Interviewer: What is the target?

Designer: It is a ribosomal-protein-alanine N-acetyltransferase from Legionellales, and the binder is a nanobody. The structures and binding effects here are a model's predictions, presumably sensible but not measured.

Interviewer: These are the starting sequences, numbered straight through each chain, with no antibody numbering scheme.

Target: MNHDIPIVIRPMQSRDVPVVTQIAKMVMPYSWSESIFQDCLQGDYQAWVMQQGSLDIANAVLGFIVSLVQVGEGQILKVAIRQRVQGQGYGRQLVEHALTKMQQDINRIFLEVRISNSQALAFYQSLGFKAVGQRRDYYRTDDGREDAVIMEKVIEHQTN

Nanobody: QVKLEESGGGLVQAGRSLRLSCAASEHELRFYTMGWFRQAPGKERESVAVISGSGDRTSYADSVKGRFTISRDNAKKTLYLQMNSLKPEDTAVYYCAARSFLFVGFRSWGQGTQVTVSS

Predicted complex (target, then binder):
Amino acid sequence: MNHDIPIVIRPMQSRDVPVVTQIAKMVMPYSWSESIFQDCLQGDYQAWVMQQGSLDIANAVLGFIVSLVQVGEGQILKVAIRQRVQGQGYGRQLVEHALTKMQQDINRIFLEVRISNSQALAFYQSLGFKAVGQRRDYYRTDDGREDAVIMEKVIEHQTN
Amino acid sequence: QVKLEESGGGLVQAGRSLRLSCAASEHELRFYTMGWFRQAPGKERESVAVISGSGDRTSYADSVKGRFTISRDNAKKTLYLQMNSLKPEDTAVYYCAARSFLFVGFRSWGQGTQVTVSS
Repeated sequence: MNHDIPIVIRPMQSRDVPVVTQIAKMVMPYSWSESIFQDCLQGDYQAWVMQQGSLDIANAVLGFIVSLVQVGEGQILKVAIRQRVQGQGYGRQLVEHALTKMQQDINRIFLEVRISNSQALAFYQSLGFKAVGQRRDYYRTDDGREDAVIMEKVIEHQTN
Repeated sequence: QVKLEESGGGLVQAGRSLRLSCAASEHELRFYTMGWFRQAPGKERESVAVISGSGDRTSYADSVKGRFTISRDNAKKTLYLQMNSLKPEDTAVYYCAARSFLFVGFRSWGQGTQVTVSS
């Protein structure tokens, strides 16, 4: 049983990019290239991996999240979990981690979800996101395109 | 994809002001981070100013702080750069750019407008 091996969320490193790219390819359509993930290791991006156990084994990587903070606005750009470990709350842990790490200097966080992805819509609503817009024909599908729902979470900072 | 077109460049004396405009083709422009970039001959393109989708947050290069103001009017689908107290060092081609939430980096760019500041 793997529940005795701790789950660790740590910064993504260049060595993780091949496995991160493979995870994305396996679980989402029209996934990013390695060069795009490498770009997310720099600048205003924050990229995290979730792994089980030791840092030395790339196959221990269970999932990843990429976020961006720019001009006081946060964005969740990609999140994925290996299919074999989905449905165990790991996606939620990754998103909550990223939200915590972003919140110091932002007033709102945005993301986009395929309109057909009612599970993701409900999940982000449970985290305090609300639908605020829609982009027509934004995401590719096998036989056309579908709309994206834009969701926003407002961050209220406790200042005096 | 967003189509962007800059206007308002030209020749101007140092110490004077100039206002650049950028017209955008996107009706949901509020969901794009936008910015002005510039490139002088022989130099790399540099960020000048960036503005949030709503327009309530901005960021500036140190070299232009206090002199340049970025703003946007989402109803008119227009981005602006007010450039005050111009210096010869501000001479460059100025580019309007937009970044959607789906893509990494600024992926939509205008063709540029020349600003030349004479002594």

Where is the site?

Designer: It spans a sheet, nearby loops and a helical edge. The nanobody's CDR1 lies by target V132, R135 and I150, and CDR2 by V71, E73 and R108. CDR3 reaches from target Q70, Q75 and F110 to W32, I36 and Y45.

Interviewer: Is the candidate with E28I and F101I a poorer binder than the starting design?

Designer: Yes, it is predicted to be far poorer, with no reliable pose. E28 in CDR1 only grazes the target, while F101 in CDR3 rests against target Q75, F110, E112 and I150. Losing that ring is the likelier cause, but the mutations aren't separated.

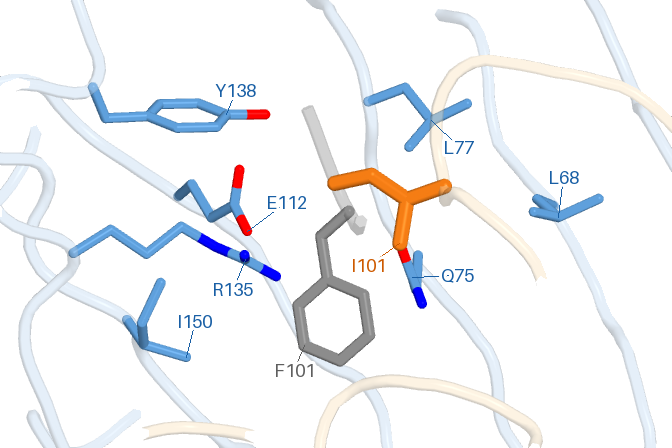
F101I is shown near target Q75, E112 and I150, with the old side chain gray, the new one orange and target residues blue. These views use one predicted model apiece and draw its polar contacts as dashes; only those that persist from model to model count as bonds in the text.

Interviewer: If L102W were the only difference, would binding stay the same?

Designer: No, predicted binding increases, and this becomes the current lead. In CDR3, L102 lies against target Y138 and Y139. Tryptophan instead contacts F110, L111, R135 and I150 and hydrogen-bonds to E112, while binder F103 takes up Y138. The broad ring and its NH plausibly suit this partly greasy, partly charged surface.

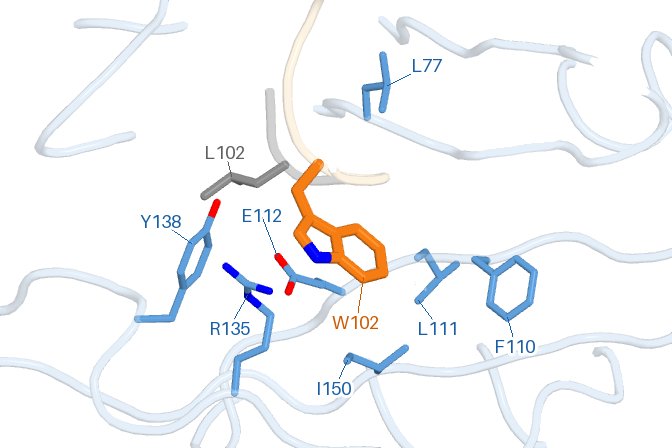
L102W is shown with target F110, E112, R135 and Y138.

Interviewer: What's E28D likely to do to binding?

Designer: Likely nothing, so the current lead stays. Neither acid holds a lasting target contact. Binder R30 loses its hydrogen bond to the target's V132 backbone, apparently at little cost.

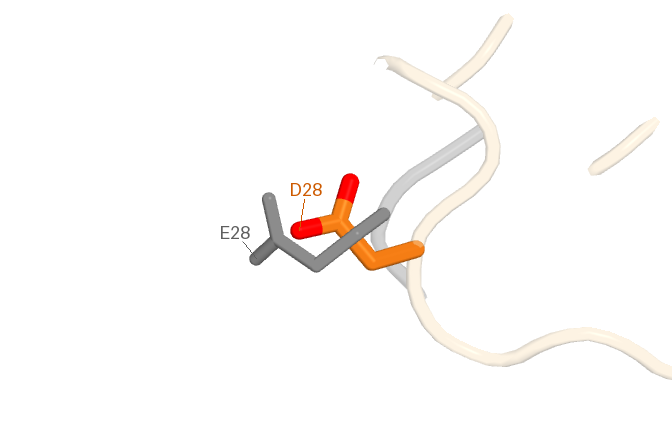
E28D is shown, with no target residue near enough to draw.

Interviewer: Does F31P with T58R make a poorer binder than the current lead?

Designer: Yes, a much poorer one in the prediction, which finds no convincing pose. F31 in CDR1 covers target F110, V132 and I150, whereas T58 in CDR2 just brushes V71. Proline would remove the aromatic cover and constrain the loop, though either mutation could contribute.

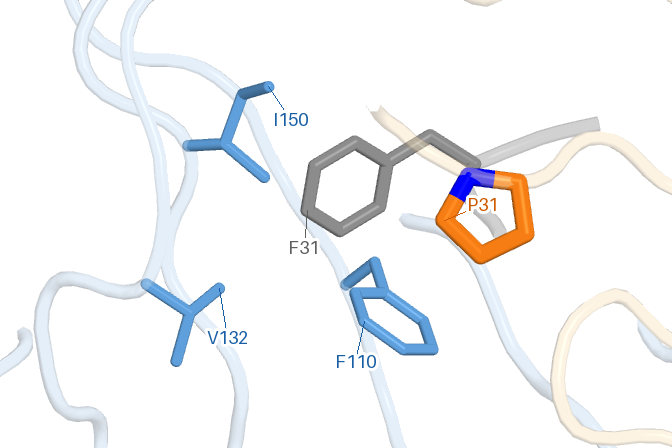
F31P is shown by target F110, V132 and I150, with the variant laid onto the earlier pose.

Interviewer: With I51L alone, would binding remain the same?

Designer: No, it is expected to fall sharply. I51 in CDR2 scarcely reaches target V71, and leucine has no stable contact. Binder S52 gains a hydrogen bond to target E73, while binder F103 leaves Y138. These shifts don't explain so large a drop.

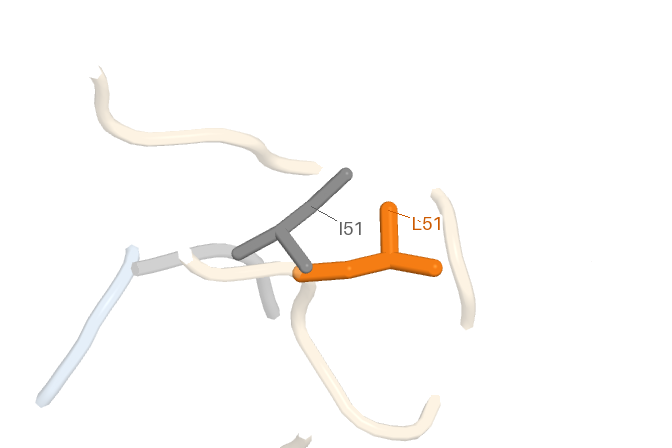
I51L is shown, with no target residue within drawing range.

Interviewer: What are G105R and R107K likely to do?

Designer: Likely diminish binding greatly, and no trustworthy pose emerges. In CDR3, G105 makes a backbone hydrogen bond to target Y45, and R107 only skims I36. Arginine may not fit where glycine sits, but that mutation isn't tested alone.

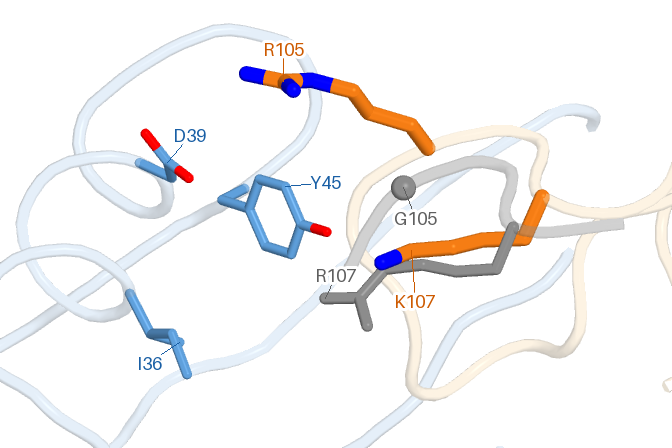
G105R and R107K are shown with target I36, D39 and Y45.

Interviewer: Is the F106R candidate a poorer binder?

Designer: Yes, it is predicted to be poorer. F106 in CDR3 lightly touches target Q70, and arginine finds no steady partner. Binder R99 loses its hydrogen bond to target Q75, and binder R57 leaves G72, so the effect may be indirect.

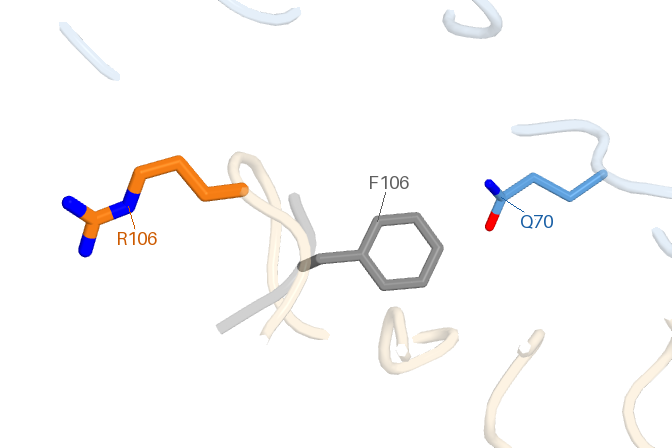
F106R is shown beside target Q70.

Interviewer: If F101T and F106I were the only differences, would binding hold?

Designer: No, computed binding decreases greatly. F101 lies on target Q75 and F110, but neither new residue keeps a firm contact. The pose shifts, breaking the salt bridge from binder D56 to target R108 and the bond from binder R99 to Q70. Threonine may be too small to replace the ring, though both mutations could matter.

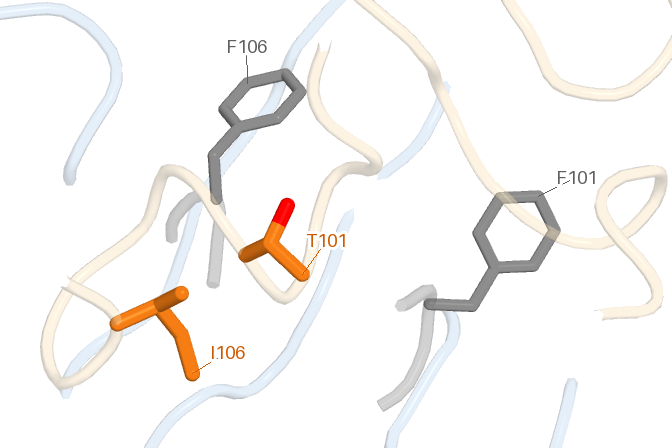
F101T and F106I are shown with the old binder laid onto the new pose and no target residue near enough to draw.

Interviewer: What would R57K with R99I do?

Designer: Likely weaken binding severely, leaving no dependable pose. R57 in CDR2 rests on target V71 and G72, and R99 in CDR3 hydrogen-bonds to Q70 and Q75. Lysine keeps the charge, but isoleucine's side chain cannot make those bonds, so R99I is the stronger suspect.

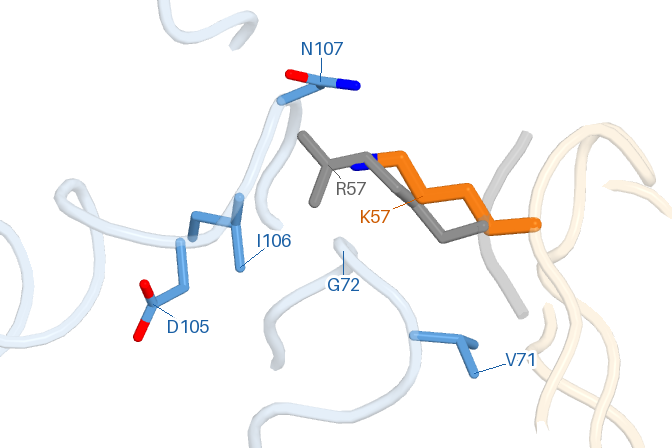
R57K is shown with target V71, G72 and N107.

Interviewer: Is the F31M candidate a poorer binder?

Designer: Yes, far poorer by prediction, and its pose is uncertain. This single mutation removes the ring lying on target F110, V132 and I150. Methionine is also hydrophobic, so the patch seems to need phenylalanine's flat, rigid shape.

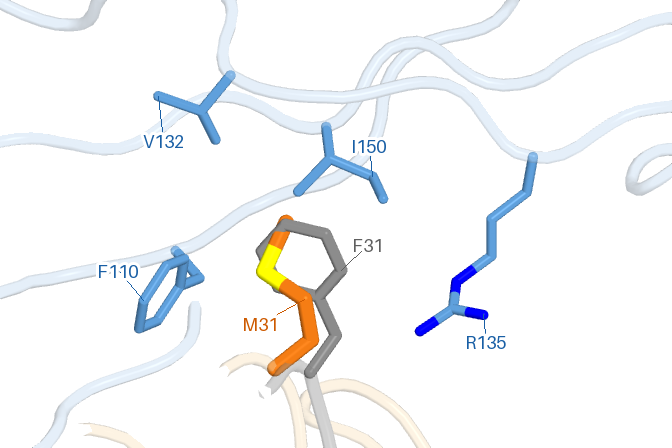
F31M is shown with target F110, V132, R135 and I150.

Interviewer: With just S59R and F106P, would binding remain the same?

Designer: Yes, predicted binding is about the same, and the current lead stays. S59 in CDR2 grazes target V71, F106 grazes Q70, and neither replacement makes a lasting contact. Hydrogen bonds to target V132, Q75 and Y45 disappear. Since the Q75 bond also goes with F106R, its loss alone probably doesn't explain that candidate's decline.

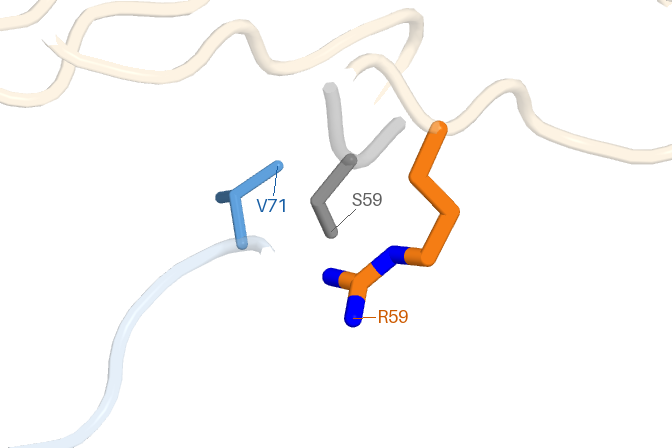
S59R is shown beside target V71.

Interviewer: What are R30V and W102H likely to do?

Designer: Likely diminish binding a great deal. Valine gives up R30's bond to the target's V132 backbone. Histidine leaves tryptophan's patch around target F110 and I150 for K78, Y138 and Y139. The V132 bond has proved dispensable before, which points toward W102H without isolating it.

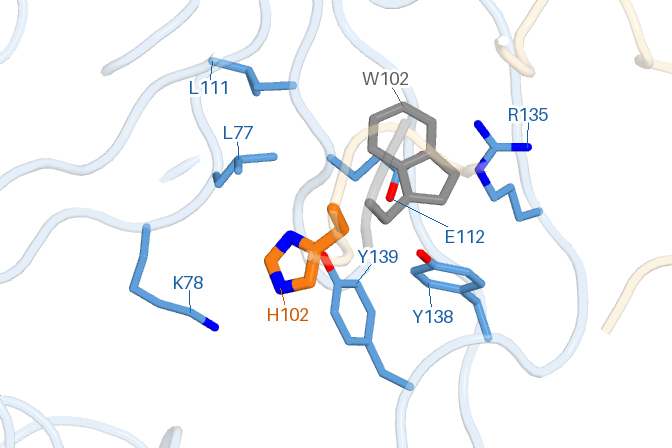
W102H is shown with target K78, E112, Y138 and Y139.

Interviewer: Does F103E give a poorer binder?

Designer: No, it is predicted to bind better, and it becomes the current lead. F103 in CDR3 leans on target Y138, whereas glutamate only brushes Y45 and L77. A polar side chain may suit a partly exposed position, but the contacts don't account for the gain.

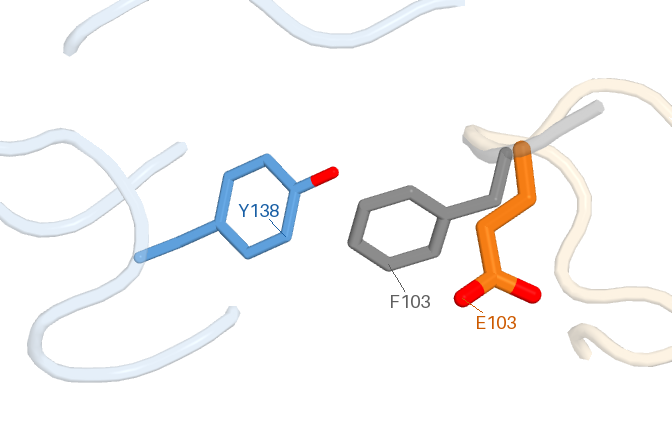
F103E is shown near target Y138.

Interviewer: If F101L were the only difference, would binding be unchanged?

Designer: No, modelled binding decreases. Leucine keeps the contacts with target Q75 and F110 and adds I150, but neighboring binder W102 loses F110 and L111. The phenyl ring may help organize the loop as well as cover the target.

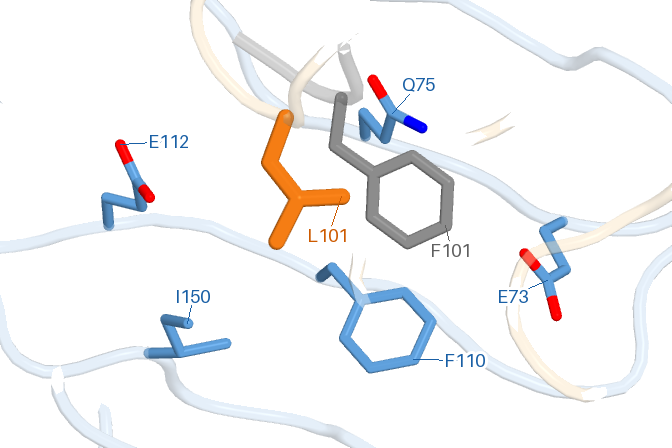
F101L is shown with target Q75, F110 and I150.

Interviewer: What's the likely effect of W102G with V104T?

Designer: Likely a large loss of binding. Glycine trades all of tryptophan's contacts for a backbone hydrogen bond to target Q75. V104 in CDR3 nestles among target W32, I36, C40 and Y45, and threonine loses I36 and C40, though its backbone bonds to Y45. A hydroxyl may suit that greasy pocket poorly, but this pair can't assign blame.

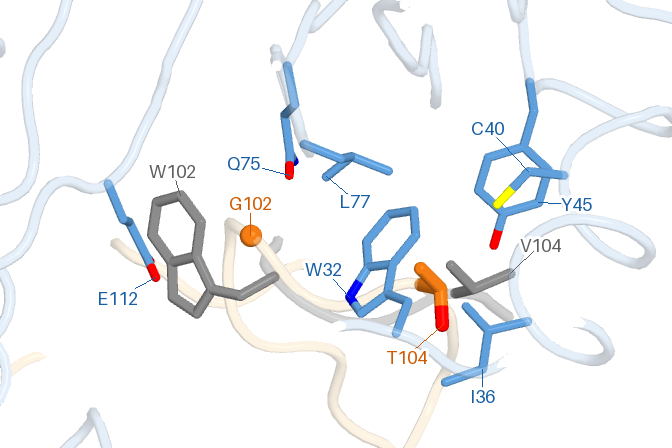
W102G and V104T are shown with target W32, I36, C40, Y45 and Q75.

Interviewer: Is the R99N candidate a poorer binder?

Designer: Yes, it is expected to be far poorer. Asparagine keeps the hydrogen bond to target Q70 but loses Q75 and L68, and binder W102 slips off F110, R135 and I150. Arginine's reach probably helps seat the whole CDR3.

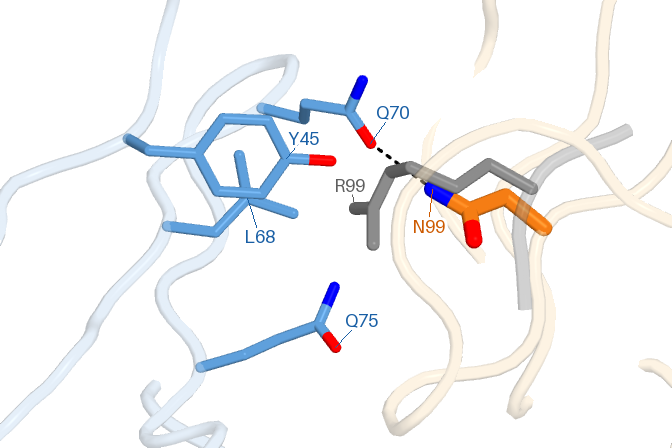
R99N is shown with target L68, Q70 and Q75.

Interviewer: If Y32H and W102G were the only differences, would binding remain the same?

Designer: No, predicted binding increases, making this the current lead. In CDR1, Y32 has no steady contact, and histidine just reaches target R135. Glycine again swaps tryptophan's contacts for a backbone bond to Q75, while binder F31 and S100 engage R135. Removing bulk may let the loops settle differently, though neither mutation can take sole credit. Glycine is evidently tolerated here, which casts suspicion on V104T in the earlier pair.

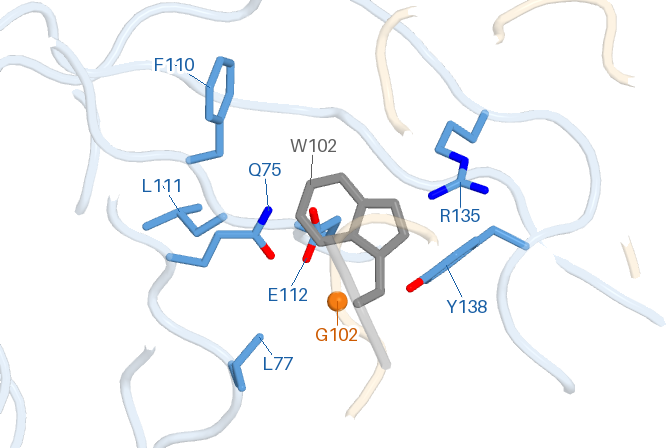
W102G is shown with target Q75, F110, E112 and R135.

Interviewer: Which design is best overall?

Designer: That one, carrying Y32H, L102G and F103E relative to the start. It is predicted to bind far better than the starting design, with a confidently modelled interface.

Its sequence is: QVKLEESGGGLVQAGRSLRLSCAASEHELRFHTMGWFRQAPGKERESVAVISGSGDRTSYADSVKGRFTISRDNAKKTLYLQMNSLKPEDTAVYYCAARSFGEVGFRSWGQGTQVTVSS

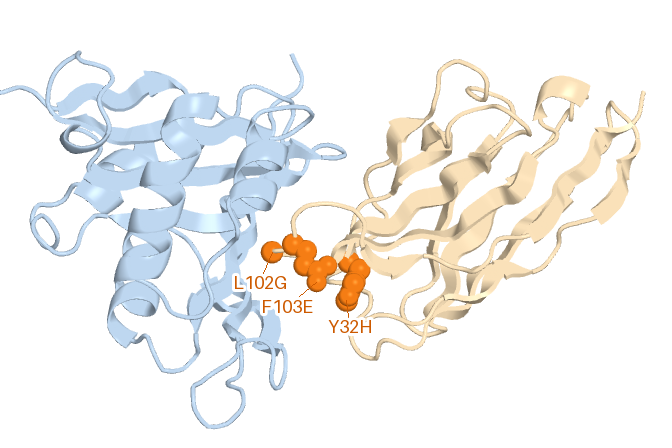
The final complex is shown with the target pale blue, the binder pale orange and side chains that differ from the start as orange spheres.

Interviewer: So what does this target want from a binder?

Designer: The predictions favor phenylalanine at binder position 31, over target V132 and I150, and at 101, against Q75 and F110. They favor arginine at 99, spanning target L68, Q70 and Q75, and apparently a small hydrophobic residue at 104 for the pocket by W32 and I36. CDR2 rests on target V71 and retains D56's salt bridge to R108, though that bridge is never tested directly.

Position 102 depends on context: tryptophan improves on leucine, yet the best design has glycine there, alongside histidine at 32. Glutamate is preferred to phenylalanine at 103. The predictions argue against replacing the rings at 31 and 101 with aliphatic side chains, shortening R99, and probably making 104 polar or 105 bulky. Even positions with little contact need care, since leucine at 51 and arginine at 106 both lower predicted binding.